Client: The target is an AcrR family DNA-binding transcriptional regulator from Bacillota.

Target sequence: MAKSFTETEKENIREKLIAECEKSWAKFGYKRTNLDSLCAKVGISKGAFYLFYNSKEELFCDVVDVIQDRLILIIQETMAGTPTKYDFAKALKLIYWEYDKGNLIFDFDNPDFIAFINKVPKEWLSKHQLNSLSGIHEIIKQSKLTLKVEEKKAMAVFDTLLSINMRKEHLIYDHFEVFNFMLDNMIEEIFE

Starting minibinder sequence: NPLKKLNKLSEKADPIVRREIRKLRQLQFWEGGGNPDFVKELKEIAEKYGDPSKPEKIREQVKELKELKEEWEKIVEEKKKKQ

The structures are models, and every effect on binding is predicted from them rather than measured.

Is the variant with serine in place of Leu3 and methionine in place of Arg19 worse at binding than the starting binder?

Consultant: Yes, it is predicted to be far worse. Binder Leu3 originally rests against target Gln76, while binder Arg19 forms salt bridges with target Glu11 and Asp62, despite the target's positive Arg14 nearby. The variant has no reliable placement. Losing those bridges to uncharged methionine is a plausible cause, though serine may contribute.

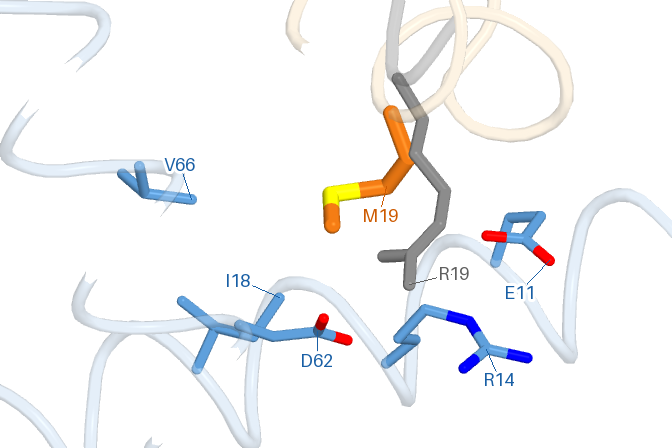
Methionine in place of binder Arg19, with the old side chain gray, the new one orange, and target residues including Glu11, Arg14 and Asp62 blue. Throughout, dashed lines are the polar contacts of just the one model drawn; the description keeps to bonds found in a majority of the models.

Client: Is binding lower or higher with threonine in place of Asp14 and serine in place of Lys54 in the binder?

Consultant: Lower, by prediction. Binder Asp14 hydrogen-bonds to target Thr8, binder Lys54 pairs with target Glu7, and neither replacement holds a lasting contact. Binder Asn7 also switches its hydrogen bond from target Gln76 to Glu77. New packing between binder Trp30 and target Gly135 apparently does not compensate.

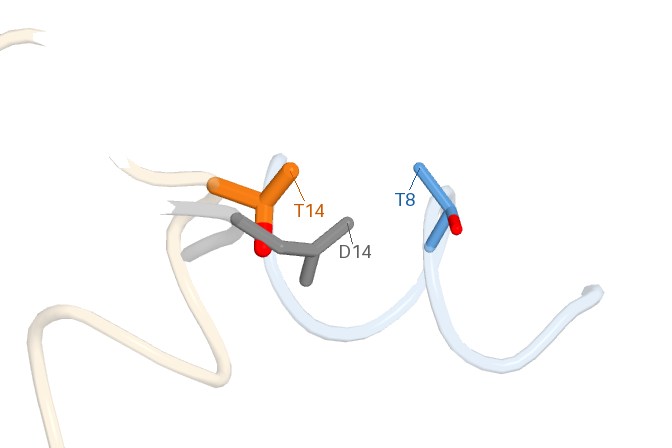
Threonine in place of binder Asp14, shown with target Thr8.

Client: How does the binder fare with proline in place of Leu3 and alanine in place of Asn7?

Consultant: It probably underperforms the starting design, still the best design so far. Proline only grazes target Gln76, where leucine packs. Alanine cannot make asparagine's hydrogen bond to that residue and merely brushes target Leu73. Although binder Trp30 gains contact with target Gly135, the first helix seems less well anchored.

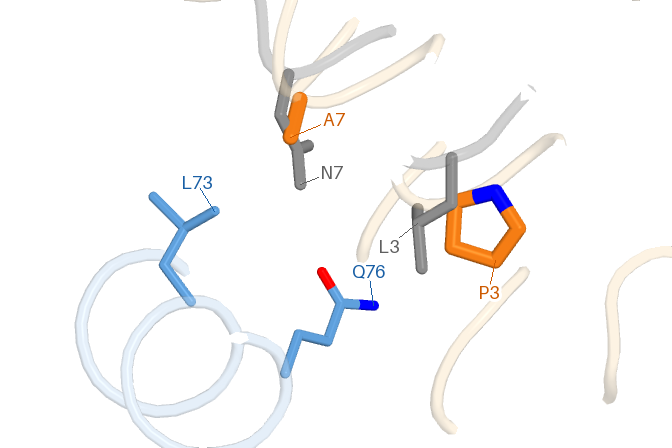
Proline in place of binder Leu3 and alanine in place of binder Asn7, with target Leu73 and Gln76.

Client: Does glutamine in place of Arg19, with asparagine in place of Lys54, weaken or strengthen the binder's grip?

Consultant: It greatly weakens the predicted grip, and no dependable complex emerges. Neutral amides cannot reproduce the salt bridges from binder Arg19 to target Glu11 and Asp62, or from binder Lys54 to target Glu7. This acidic patch appears to favor positive charge, though the two changes cannot be judged separately.

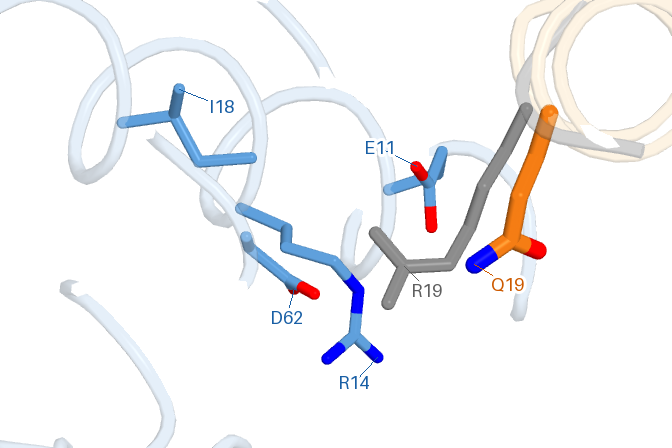
Glutamine in place of binder Arg19, with target Glu11, Arg14, Ile18 and Asp62.

Client: Does binding survive intact with asparagine in place of Pro15 and tyrosine in place of Phe29 in the binder?

Consultant: No, predicted binding weakens sharply, and the placement becomes uncertain. In the starting design, binder Pro15 lies against target Glu11. Binder Phe29 nestles among target Ile72, Ile75, Glu138 and Gln142, with a backbone hydrogen bond to that glutamine. Tyrosine's hydroxyl may fit poorly in this partly greasy site, but losing the rigid proline could also matter.

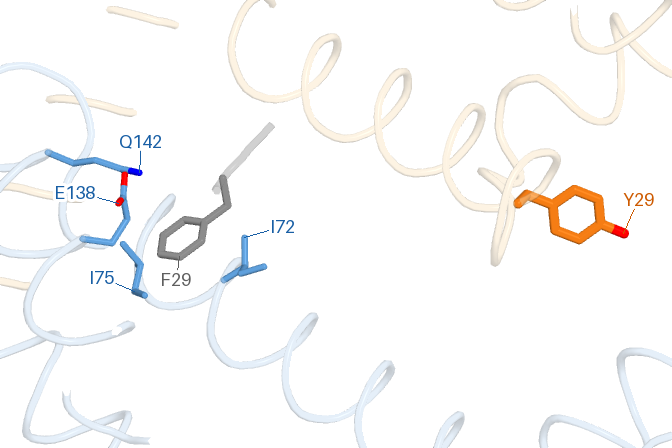
Tyrosine in place of binder Phe29, overlaid on the earlier design's pose, with target Ile72, Ile75, Glu138 and Gln142.

Client: Is the variant with only threonine in place of binder Phe29 worse at binding than the best design so far?

Consultant: Yes, far worse in the predictions, with no trustworthy bound arrangement. This change isolates the position. Small, polar threonine probably cannot cover target Ile72 and Ile75 as the phenyl ring does, suggesting that the ring is a major anchor.

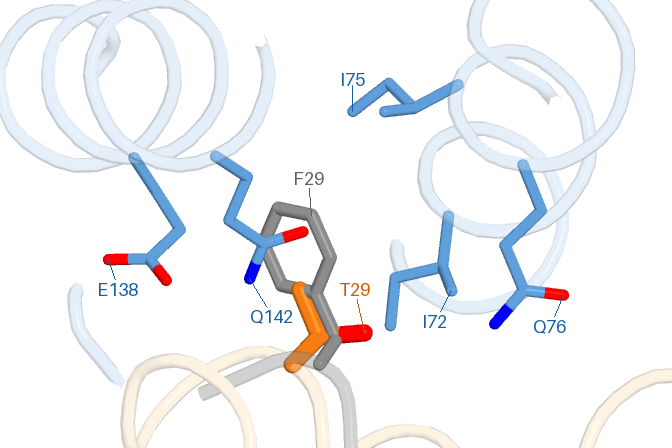
Threonine in place of binder Phe29, with target Ile72, Ile75, Glu138 and Gln142.

Client: Is binding lower or higher with alanine in place of Asn7 and phenylalanine in place of Trp30 in the binder?

Consultant: Lower, as modeled. Alanine again gives up the hydrogen bond to target Gln76 and just skims target Leu73. Binder Trp30 spans target Gln129, Ser134 and Glu138, whereas the smaller phenylalanine meets target Gln68 and Glu138. Either the missing bond or the altered ring contacts could explain the decline.

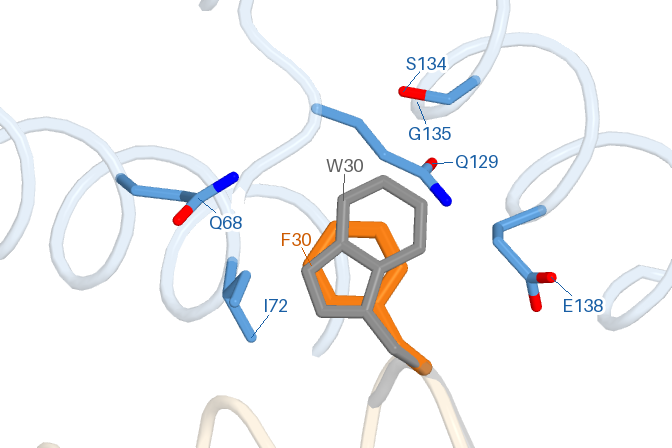
Phenylalanine in place of binder Trp30, with target Gln68, Gln129, Ser134 and Glu138.

Client: Evaluate the binder with methionine in place of Ile16 and tyrosine in place of Phe29.

Consultant: It probably underperforms the starting design by a wide margin. Binder Ile16 normally sits against target Glu7, Thr8 and Glu11, but the variant cannot be placed reliably enough to read new contacts. Both variants with tyrosine at binder position 29 fare badly, which casts suspicion on a hydroxyl near the target's isoleucines without isolating its effect.

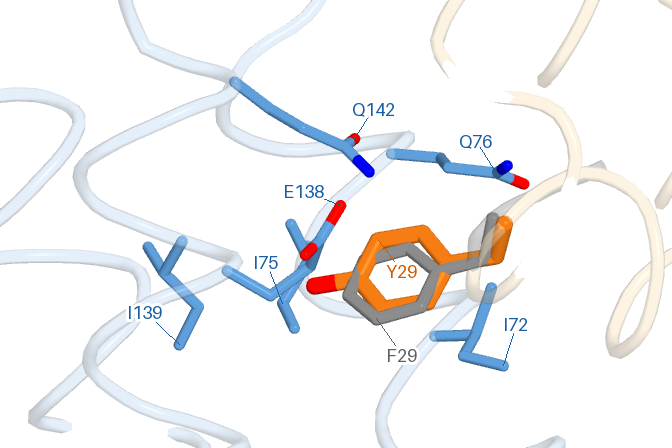
Tyrosine in place of binder Phe29, with target Ile72, Ile75, Ile139 and Gln142.

Client: Does valine in place of Ile16, with glutamate in place of Lys79, weaken or strengthen the binder's grip?

Consultant: It strengthens the predicted grip, and both changes carry forward. The shorter valine keeps target Glu7 and Glu11 but leaves target Thr8, against which binder Asp14 now packs. Binder Arg19 stops pressing on target Arg14, possibly easing repulsion. Binder position 79, in the fourth helix, has no stable target contact before or after, so valine is the more obvious contributor, but neither change is tested alone.

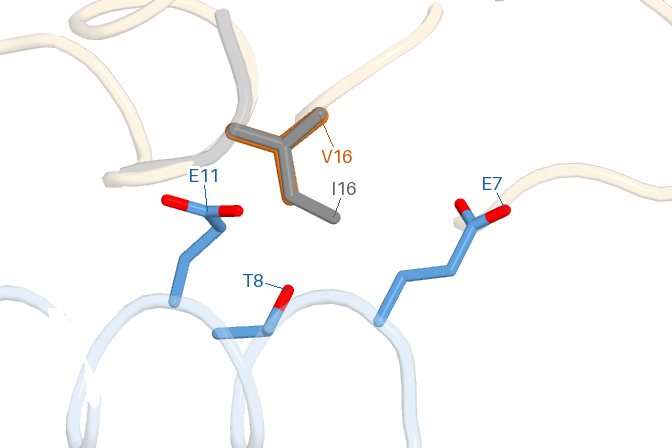
Valine in place of binder Ile16, with target Glu7, Thr8 and Glu11.

Client: Does binding survive serine in place of binder Asn1 intact?

Consultant: No, it is predicted to weaken. Neither residue at this end of the chain steadily touches the target. Elsewhere, hydrogen bonds from binder Gln28 to target Gln76 and from binder Phe29 to target Gln142 disappear, as does packing between binder Trp30 and target Gln129. The contacts do not show how the change causes these losses.

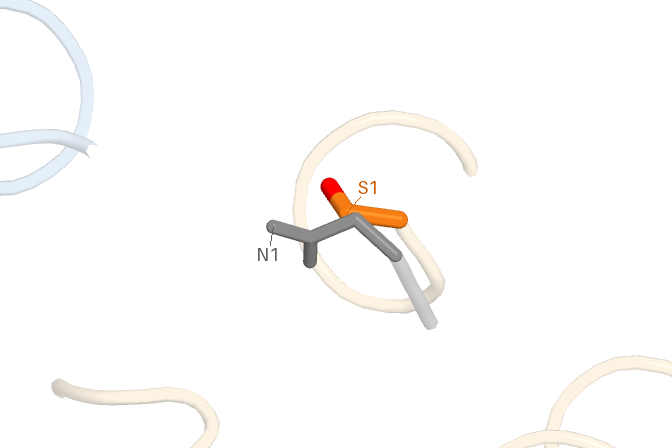
Serine in place of binder Asn1, with no target residue close enough to draw.

Client: Is the binder with lysine in place of Phe29 and threonine in place of Trp30 worse than the best design so far?

Consultant: Yes, its computed binding is far worse, with no convincing docked position. Both aromatic rings in this stretch of the second helix go at once. A charged lysine and a small threonine are unlikely to replace their broad packing across target Ile72, Ile75, Gln129, Ser134 and Glu138.

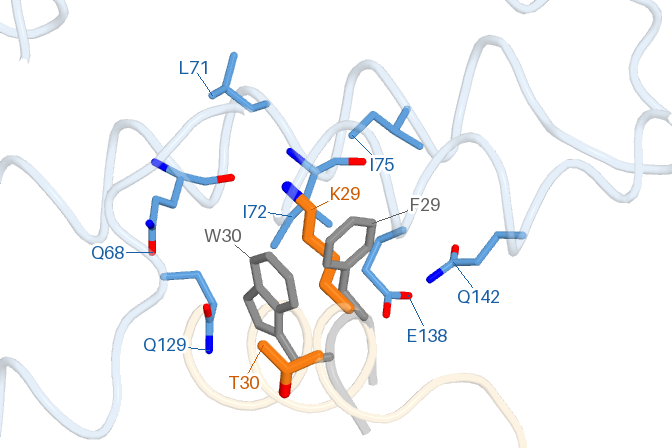
Lysine in place of binder Phe29 and threonine in place of binder Trp30, overlaid on the earlier design's pose, with target Ile72, Ile75, Gln129 and Glu138.

Client: Is binding lower or higher with tyrosine in place of Leu3 and threonine in place of Asp14 in the binder?

Consultant: Much lower, by prediction. Tyrosine loses leucine's contact with target Gln76, and threonine loses aspartate's hydrogen bond and packing with target Thr8. Binder Val16 and Lys54 also release target Glu7, and binder Arg19 loses its bridge to target Asp62. The disruption seems to spread across the acidic patch.

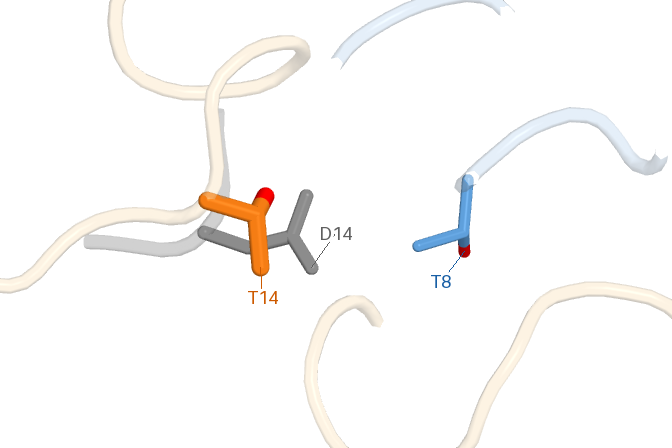
Threonine in place of binder Asp14, drawn with target Thr8.

Client: How does the binder fare with threonine in place of Leu3 and tryptophan in place of Arg22?

Consultant: It probably falls far below the best design so far, and its position on the target is unresolved. Binder Arg22 lies along target Val66 and Asp69, where a flexible, positive side chain may suit better than a bulky ring. Threonine could also sacrifice leucine's packing against target Gln76.

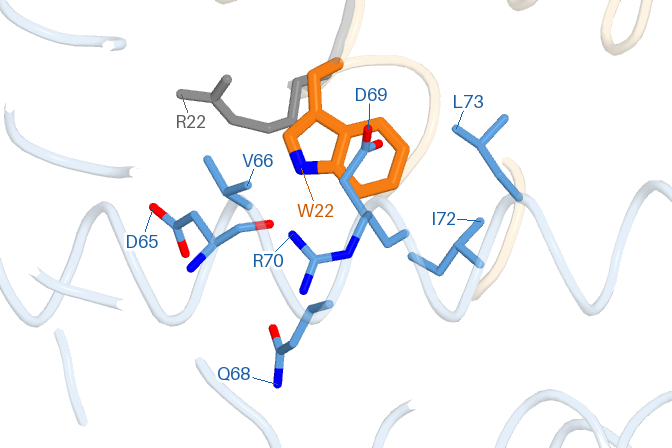
Tryptophan in place of binder Arg22, overlaid on the earlier design's pose, with target residues including Val66 and Asp69.

Client: Does asparagine in place of binder Arg25 weaken or strengthen the grip?

Consultant: It severely weakens the expected grip, leaving no reliable complex. Binder Arg25 forms a salt bridge with target Asp69 and leans on target Leu73. Asparagine is shorter and neutral, so this single change suggests that reach, positive charge or both matter here.

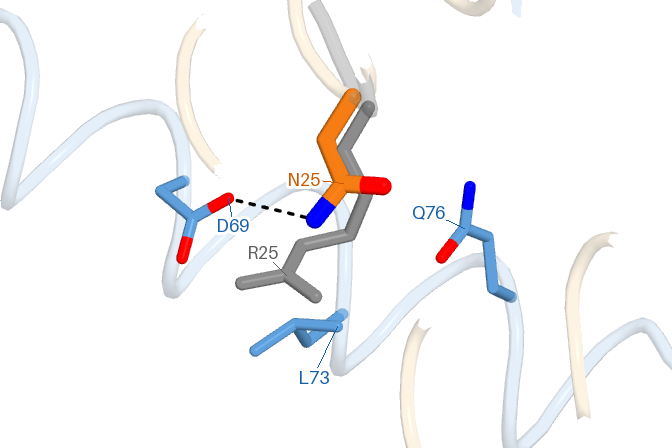
Asparagine in place of binder Arg25, with target Asp69, Leu73 and Gln76.

Client: Does binding survive phenylalanine in place of binder Lys69 intact?

Consultant: Yes, and it is predicted to improve, so the change is kept. Neither side chain at this fourth-helix position makes lasting contact with the target. Binder Arg25 gains packing against target Ile72, while hydrogen bonds from binder Asn7 to target Gln76 and from binder Phe29 to target Gln142 vanish. An effect on the binder's own fold is possible, but the contacts do not clearly explain the gain.

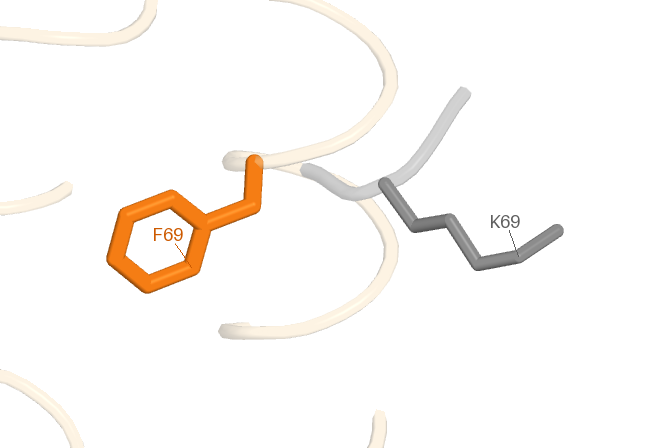
Phenylalanine in place of binder Lys69, with the old binder overlaid on the new pose and no target residue close enough to draw.

Client: On this new background, is the variant with serine in place of binder Asn1 worse at binding?

Consultant: Yes, it is again predicted to be worse, so asparagine stays. Neither residue engages the target consistently, and the contacts offer no explanation.

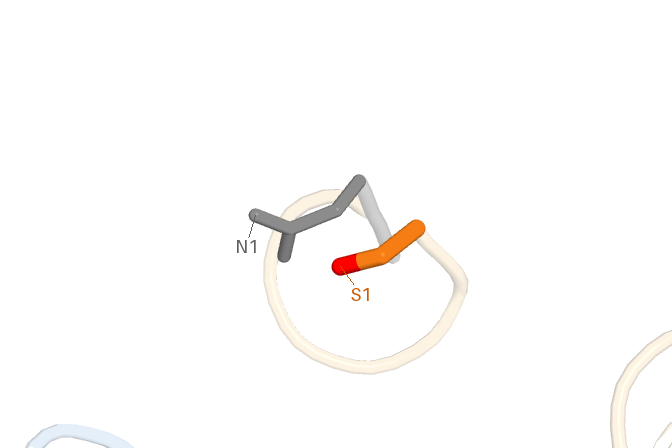
Serine in place of binder Asn1, with no target residue near enough to show.

Client: Is binding lower or higher with proline in place of Leu3 and glutamine in place of Lys54 in the binder?

Consultant: Higher, as modeled, and both changes are kept. Proline maintains packing against target Gln76. Binder Asn7 now meets target Leu73, binder Arg25 reaches target Gln76, and binder Phe29 regains its backbone hydrogen bond to target Gln142. Binder Lys54 already lacks a stable target contact here, and glutamine makes none either. The earlier proline variant fares worse with a different partner change and background, so context seems to matter.

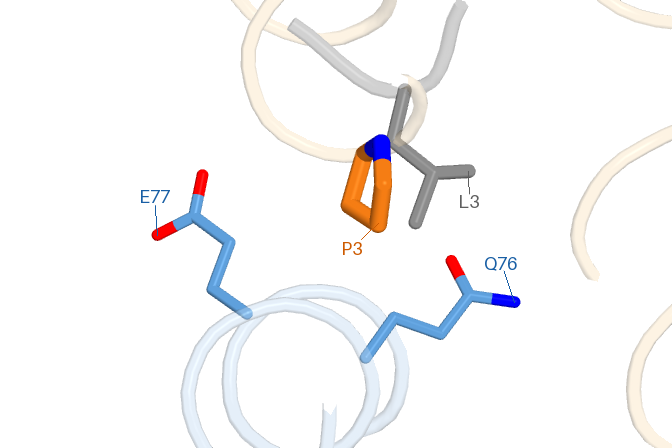
Proline in place of binder Leu3, with target Gln76 and Glu77.

Client: Which design is best overall?

Consultant: That one, which is predicted to bind far better than the start and has a confidently modeled interface. It carries proline in place of Leu3, valine in place of Ile16, glutamine in place of Lys54, phenylalanine in place of Lys69 and glutamate in place of Lys79.

Final sequence: NPPKKLNKLSEKADPVVRREIRKLRQLQFWEGGGNPDFVKELKEIAEKYGDPSQPEKIREQVKELKELFEEWEKIVEEEKKKQ

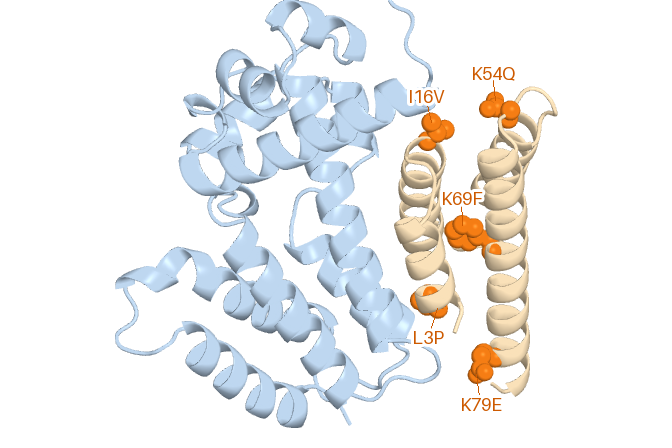
The whole final complex, with the target pale blue, the binder pale orange and side chains that differ from the start as orange spheres.

Client: What does this target want from a binder?

Consultant: The predictions favor a second helix combining long, positive side chains with aromatic anchors. Binder Arg18 pairs with target Glu15, binder Arg19 with target Glu11 and Asp62, and binder Arg25 with target Asp69, while binder Arg22 lies along target Val66 and Asp69. Binder Phe29 covers target Ile72 and Ile75, and binder Trp30 spans target Gln129, Ser134 and Glu138. Binder Gln26 and Gln28 add hydrogen bonds to target Gln68 and Gln76, respectively.

Around that core, the favored binder keeps Asp14 against target Thr8, compact residues at its positions 15 and 16, leucine or proline at 3, and asparagine at 1 and 7. Phenylalanine at binder position 69 helps without steady target contact.

The clearest things to avoid in the binder are short polar replacements for Arg25 or Phe29, and serine at position 1. Paired changes also argue, less directly, against a neutral residue at 19, alanine at 7, threonine at 14, tryptophan at 22, tyrosine at 29 and smaller side chains at 30.